# Side-chain edits in a minibinder against bacterial Archease

Target, Archease from Bacteria: MQRYRFLKHTADAKFQAFGRTLEEAFSNTAIAMVSLMWDWEKIEKREIIQVEAEGKDLKQLLVIFLEEAIYLLDTKNFLLSSAERVKIERRGRHYLLRALFKGDRYSDKYKIFGNVKAITYNEMKIKSNDFFMIQVVVDM

Starting binder: QEEFERLLAEARKEFADRFGGNLTDEDLDEFMDLGWELSDIARERGYKLIFILVFSDKDDPLKELKFEVRKRKR

Structure prediction before any mutation:
Amino acid sequence: MQRYRFLKHTADAKFQAFGRTLEEAFSNTAIAMVSLMWDWEKIEKREIIQVEAEGKDLKQLLVIFLEEAIYLLDTKNFLLSSAERVKIERRGRHYLLRALFKGDRYSDKYKIFGNVKAITYNEMKIKSNDFFMIQVVVDM
Amino acid sequence: QEEFERLLAEARKEFADRFGGNLTDEDLDEFMDLGWELSDIARERGYKLIFILVFSDKDDPLKELKFEVRKRKR
Repeated sequence: MQRYRFLKHTADAKFQAFGRTLEEAFSNTAIAMVSLMWDWEKIEKREIIQVEAEGKDLKQLLVIFLEEAIYLLDTKNFLLSSAERVKIERRGRHYLLRALFKGDRYSDKYKIFGNVKAITYNEMKIKSNDFFMIQVVVDM
Repeated sequence: QEEFERLLAEARKEFADRFGGNLTDEDLDEFMDLGWELSDIARERGYKLIFILVFSDKDDPLKELKFEVRKRKR
């Protein structure tokens, strides 16, 4: 007699972010990701945190960059409001990204309505035509 | 290394007199340049620097300047 049955349910989210520069598209990708968890416009900018990421290519750079936001959430309860002054430079065989994360620590005044568990490479796109477009799938 | 602690202490002293009021964009740039300089030193030694500015209000005086160092992931 069956006592339990679980059905596999994919809780993925897919979004596209845009920018006139690669840096703007990276910034908007971070904002799109955190918008799945809280209303970034309502987060006060009480802290500014320098972040950097290194990647062997732009897709790895993007994953590491987005993981910084998740890391700061998990370890410091930091709620990202904006990713500003994003700069991406090629350094030898890799890319270096530097940015400012502005936001605030969690408190009861902020509503959290989602949880991003992982950033995936699945269906990831970084296209540069007349403008930059980044597509990301995250596990929730 | 004691170089991080000394450089940070000098930065706090140097900027204390400047930040009796609001932080300008130029003041922010100077703090960011310091943070990036320290980050370069940390990266050469296999660490990642997390440099944090804490404010008392949204656009109000700098309350605290902090850093943390963590070992880089492989």

All structures and outcomes described here were computed by a predictive model, and none was measured experimentally.

Trial 1. Together, p.Phe31Tyr and p.Ile52Val left predicted affinity about the same. On the binder's second helix, Phe31 had only grazed target Gln50, and tyrosine found no lasting partner. On its first strand, the smaller Val52 still rested against target Ile49 and also met target Glu47. The starting design remained the baseline.

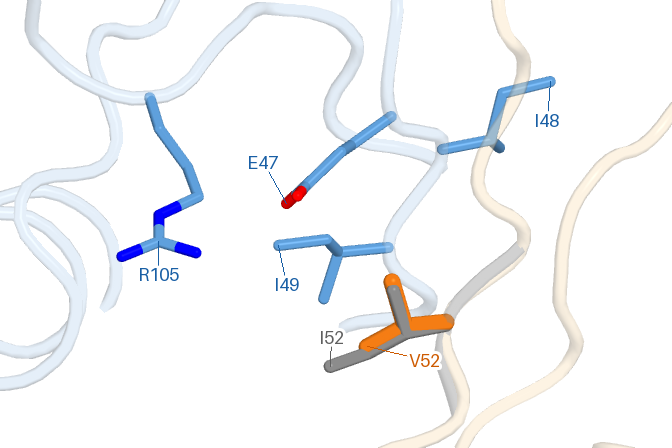
The site of p.Ile52Val near target Glu47 and Ile49, with the old side chain in gray, the new one in orange and target residues in blue. These views use one predicted model apiece and draw its polar contacts as dashes; the description keeps to bonds found in a majority of the models.

Trial 2. The pair p.Trp36Gln and p.Leu53Trp gave a poorer predicted binder, with no reliable docking position. Helical Trp36 had covered target Gln50, Val51 and Arg98, while Leu53 had paired its backbone with target Ile48. Losing a broad aromatic surface or crowding the paired strands could each have been responsible.

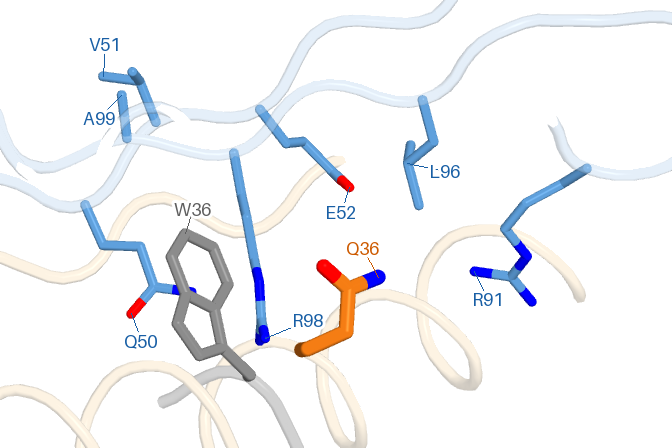
The site of p.Trp36Gln, with target Gln50, Val51 and Arg98.

Trial 3. With p.Leu53Lys and p.Arg72Asn, the modelled interaction got weaker, and the binder again could not be placed with confidence. Arg72, in a binder loop, had scarcely reached target Glu54. Suspicion therefore fell on position 53, altered in this trial and the previous one, although neither tested it alone.

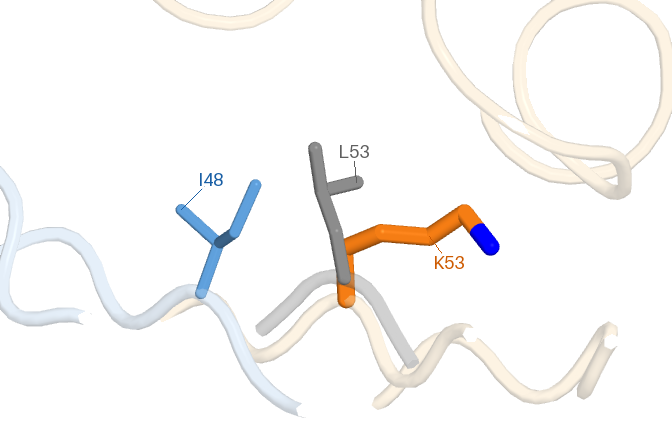
The site of p.Leu53Lys, with target Ile48.

Trial 4. The edit p.Arg43Tyr made little difference to predicted binding. From the second helix, arginine had formed salt bridges with target Glu52 and Glu54 while lying near the like charges of target Arg91 and Arg98. Tyrosine lay against Glu54 and hydrogen-bonded to it. Lost attraction and relieved repulsion may have roughly cancelled, and the baseline stood.

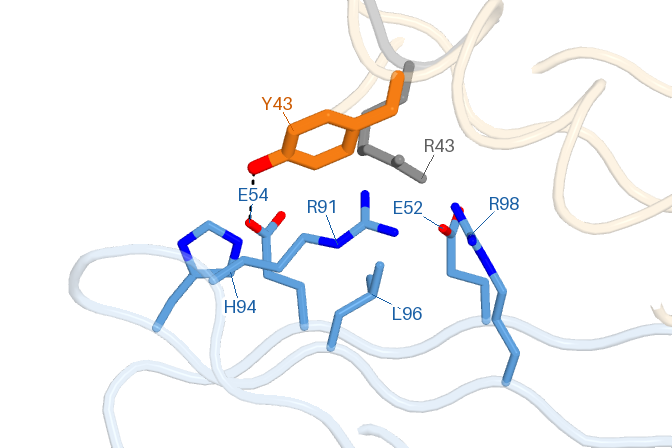
The site of p.Arg43Tyr, with target Glu52, Glu54, Arg91 and Arg98.

Trial 5. Predicted affinity was essentially unchanged by p.Lys48Val with p.Asp57Glu, and neither was kept. Valine on the first strand gave up lysine's salt bridge to target Glu68 and its hydrogen bond to the backbone of target Glu52. In the loop beyond, Glu57 only brushed target Arg46, which aspartate had bridged. New contact between binder Ile50 and target Tyr71 may have compensated.

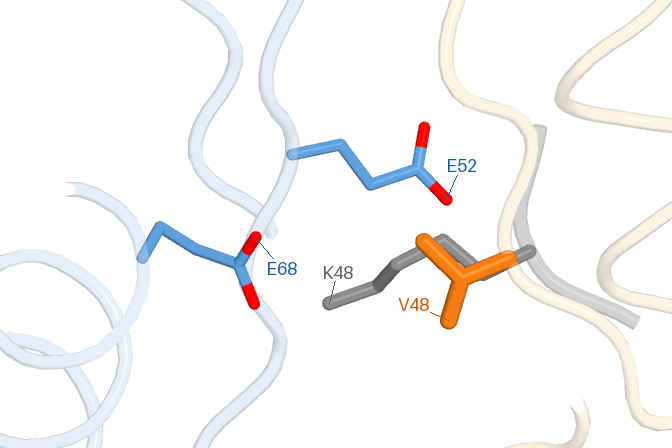
The site of p.Lys48Val, with target Glu52 and Glu68.

Trial 6. The single edit p.Gly35Gln was predicted to weaken binding. Glutamine touched and hydrogen-bonded to target Gln50, which glycine had hardly met, but its helical neighbours Met32 and Trp36 lost their hold on that residue. Glycine's lack of a side chain probably left room for the helix to lie close.

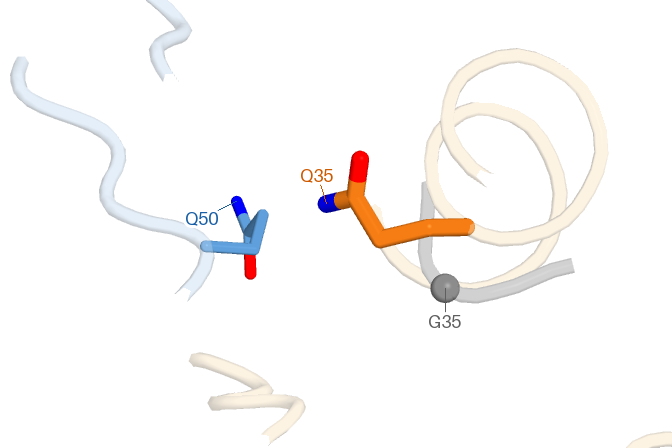
The site of p.Gly35Gln, with target Gln50.

Trial 7. A design carrying p.Met32Leu was predicted to bind more tightly and became the baseline. Like methionine, leucine nestled against target Gln50 and Leu100 and kept a backbone hydrogen bond to Gln50. Binder Trp36 added its own backbone bond there, although Asp57 lost its bridge to target Arg46. The less flexible leucine may have seated the helix better.

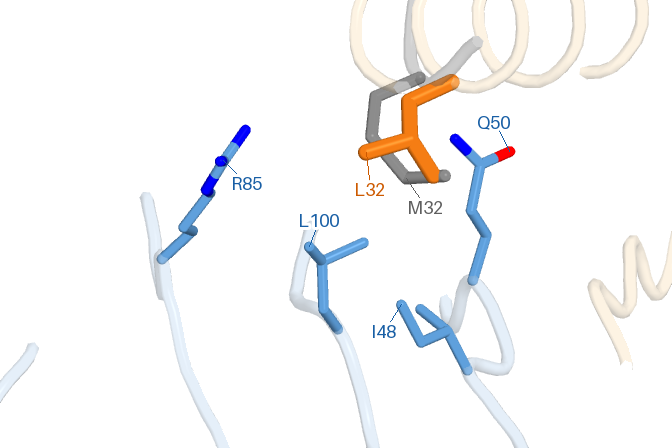
The site of p.Met32Leu, with target Gln50 and Leu100.

Trial 8. Combining p.Arg43Tyr with p.Lys48Asn decreased predicted affinity. Hydrogen bonds replaced the salt bridges of both residues, Tyr43 reaching target Glu54 and His94, and Asn48 reaching target Glu52. Binder Leu32 and Trp36 also lost their backbone bonds to target Gln50. Each positive charge had been dispensable in an earlier trial, so removing both near these glutamates may have been too much.

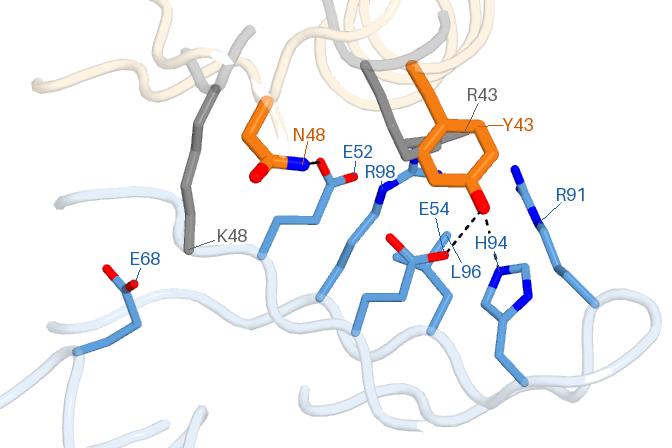
The sites of p.Arg43Tyr and p.Lys48Asn, with target Glu52, Glu54, Glu68 and His94.

Trial 9. After p.Asp29Asn and p.Ile52Leu, the design was predicted to bind more weakly. On the second helix, a salt bridge to target Arg85 became a hydrogen bond from a neutral side chain. On the strand, Leu52 kept target Ile49 but exchanged target Lys76 for Glu47. Either the lost charge or the altered branching could have mattered.

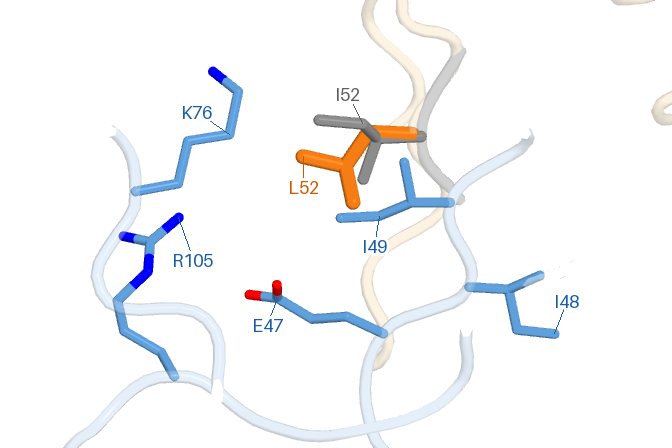
The site of p.Ile52Leu, with target Glu47, Ile49 and Lys76.

Trial 10. The modelled interaction held roughly steady with p.Leu32Ile and p.Phe55Met, leaving the baseline in place. Ile32 still met target Leu100 but retained only its backbone bond to target Gln50. Met55 preserved strand pairing with target Arg46 while losing contact with target Ile48, which binder Leu28 picked up. Both positions seemed to tolerate another hydrophobic side chain.

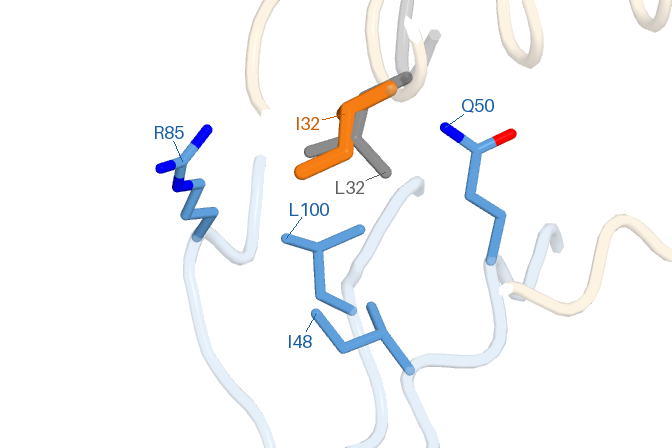
The site of p.Leu32Ile, with target Gln50 and Leu100.

Trial 11. The adjacent edits p.Ile50Asn and p.Phe51Met were predicted to strengthen binding, and both were carried forward. Isoleucine had leaned on target Tyr71, whereas asparagine met target Ile49 and hydrogen-bonded to the backbone of target Gln50. Met51 kept phenylalanine's backbone pairing and contact with Gln50. The added bond plausibly reinforced the paired strands, but the edits were not separated.

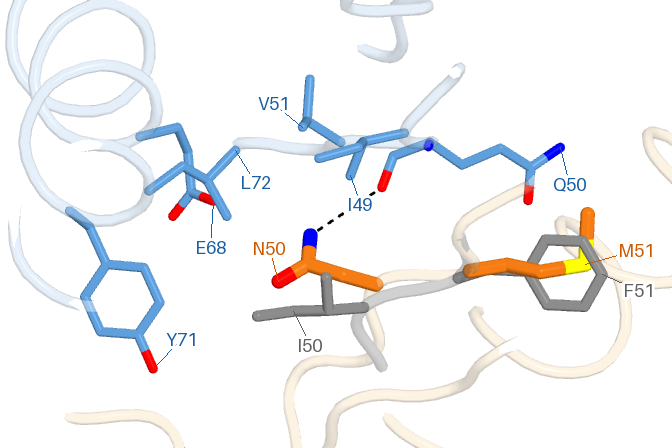
The sites of p.Ile50Asn and p.Phe51Met, with target Ile49, Gln50 and Tyr71.

Trial 12. Introducing p.Trp36Tyr and p.Arg74Met produced neither a better nor a poorer predicted binder, and the baseline was retained. Tryptophan had spanned target Gln50, Val51, Arg98 and Ala99, while tyrosine reached only Arg98. At the binder's C terminus, methionine lost arginine's contacts with target Ile64 and Glu67. Binder Phe31 came against target Gln50 and Leu100, perhaps making up for the smaller ring.

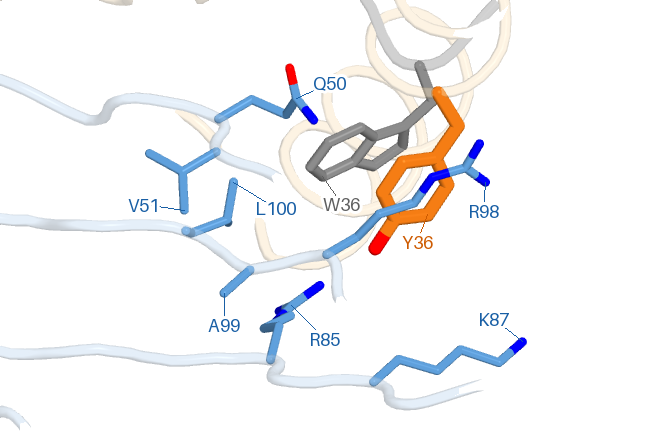
The site of p.Trp36Tyr, with target Gln50, Val51, Arg98 and Ala99.

Trial 13. Predicted affinity increased with p.Val54Ile and p.Asp57Glu, which entered the baseline. Ile54 lay against target Glu47 as valine had. Glu57 kept the salt bridge to target Arg46 without aspartate's closeness to target Glu44, and binder Lys66 no longer sat near target Arg105. Reduced repulsion was a possible cause, though the same glutamate had brought no net gain alongside another edit in trial 5.

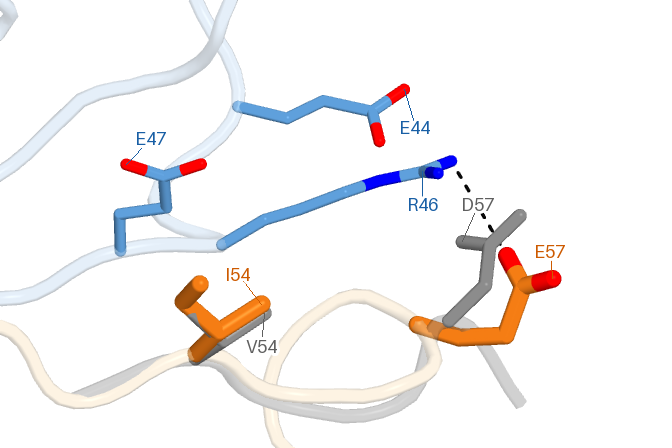
The sites of p.Val54Ile and p.Asp57Glu, with target Glu44, Arg46 and Glu47.

Trial 14. With p.Arg18Lys and p.Ser39Thr, the modelled interaction got stronger, and both edits were kept. Position 18, on the first helix, had no persistent target contact before or after. On the second helix, threonine traded serine's hydrogen bond to target Glu52 for close packing. Farther away, binder Glu57 gained a backbone bond and Asp60 a salt bridge to target Arg46. These may have helped, though their link to the edits was unclear.

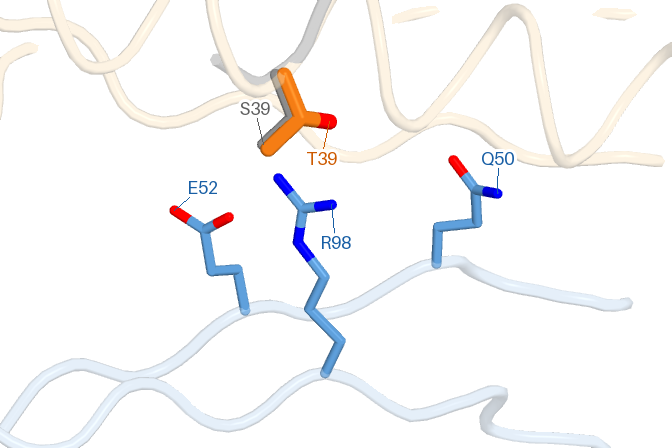
The site of p.Ser39Thr, with target Glu52.

Trial 15. On the binder's second strand, p.Glu68Ile decreased predicted affinity. Glutamate had hydrogen-bonded to target Tyr71 and formed a salt bridge with target Lys76, whereas isoleucine merely touched Lys76. This face of the target's helix apparently preferred a polar partner. The recently gained bonds to target Arg46 also disappeared.

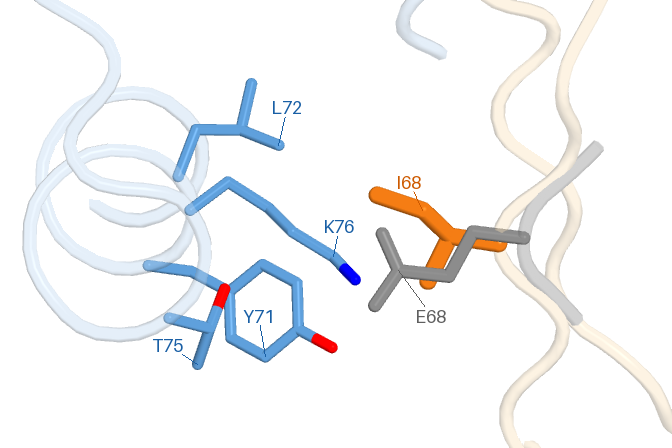
The site of p.Glu68Ile, with target Tyr71 and Lys76.

Trial 16. The design with p.Leu34Ile and p.Lys66Glu was a poorer predicted binder. Helical position 34 stayed clear of the target. On the second strand, Glu66 replaced lysine's like-charge approach to target Arg105 with salt bridges to Arg105 and Lys76, so the local contacts did not explain the result. Elsewhere, target Arg46 lost its backbone bond from binder Glu57 and its bridge from Asp60, though Glu57 now bridged it.

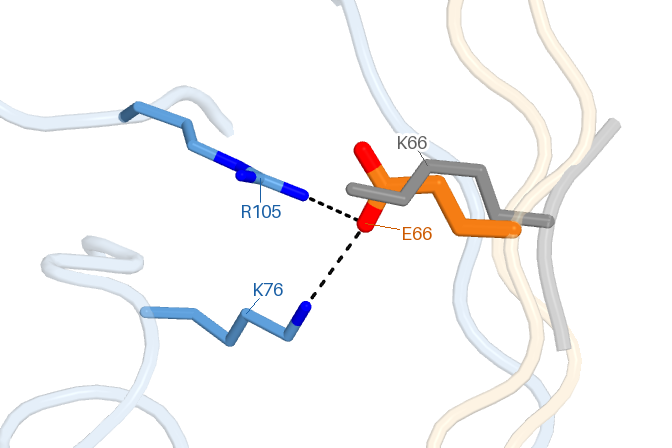
The site of p.Lys66Glu, with target Lys76 and Arg105.

Trial 17. Together, p.Glu68Asp and p.Arg72Tyr were predicted to weaken binding. The shorter Asp68 preserved glutamate's contacts with target Tyr71 and Lys76. Tyr72 hydrogen-bonded to target Glu54, giving up arginine's salt bridge to target Glu52, and binder Glu57 replaced Asp60 in bridging target Arg46. The lost positive charge was a plausible cause, but the shorter acid could not be excluded.

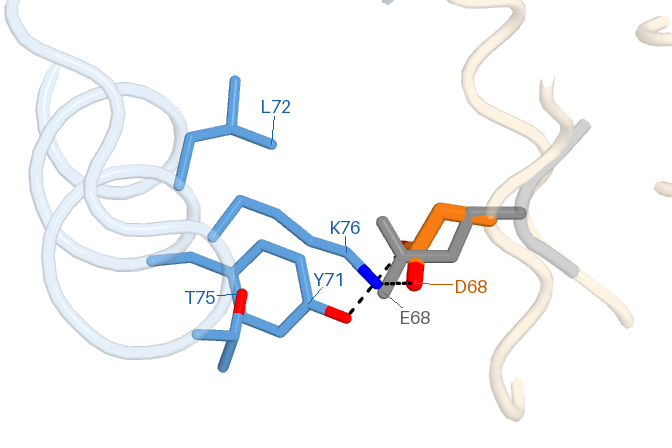
The site of p.Glu68Asp, with target Tyr71 and Lys76.

Trial 18. The modelled interaction got weaker with p.Lys66Glu and p.Phe67Thr. Strand position 67 made no sustained target contact with either side chain. Glu66 again bridged target Lys76 and Arg105, and target Arg46 again lost the Glu57 backbone bond and the Asp60 bridge. The repetition suggested that the charge reversal disturbed the loop, although it was never tested alone.

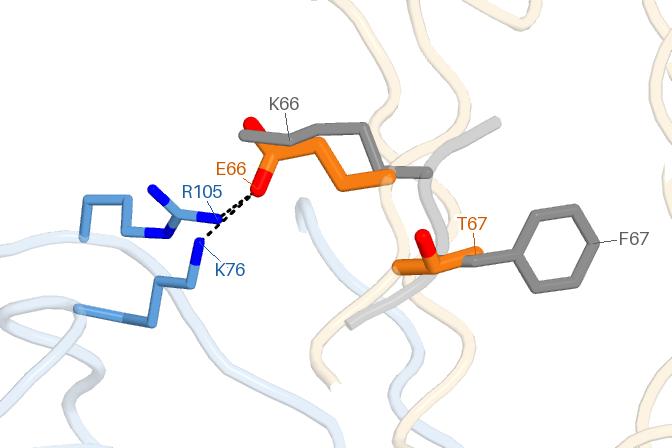
The sites of p.Lys66Glu and p.Phe67Thr, with target Lys76 and Arg105.

The best design came from trial 14 and carried p.Arg18Lys, p.Met32Leu, p.Ser39Thr, p.Ile50Asn, p.Phe51Met, p.Val54Ile and p.Asp57Glu. It was a far better predicted binder than the starting design, with a confidently modelled interface.

Final binder: QEEFERLLAEARKEFADKFGGNLTDEDLDEFLDLGWELTDIARERGYKLNMILIFSEKDDPLKELKFEVRKRKR

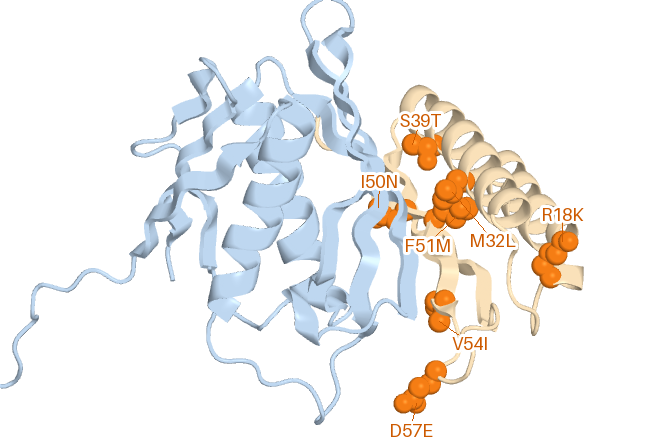
The final complex, with the target in pale blue, the binder in pale orange and side chains that differ from the start as orange spheres.

The predictions favored a binder strand that paired through positions 51, 53 and 55 with target Gln50, Ile48 and Arg46, with hydrophobic side chains from 51 to 55 and a hydrogen-bonding asparagine at 50. On the adjoining helix, they favored leucine at 32 against target Gln50 and Leu100, glycine at 35, an aromatic ring at 36 over target Arg98, and threonine at 39 beside target Glu52. Around this core, acidic binder residues at 29, 57 and 60, and 68 faced target Arg85, Arg46 and Lys76, respectively, while basic residues at 43, 48 and 72 faced target Glu52 and Glu68.

The predictions argued against glutamine at binder position 35 and isoleucine at 68. Less certainly, because the edits came in pairs, they disfavored tryptophan or lysine at 53, glutamate at 66, and neutralizing both 43 and 48. New polar bonds brought no predicted benefit when the helix lost its hold on target Gln50 or the loop its grip on target Arg46.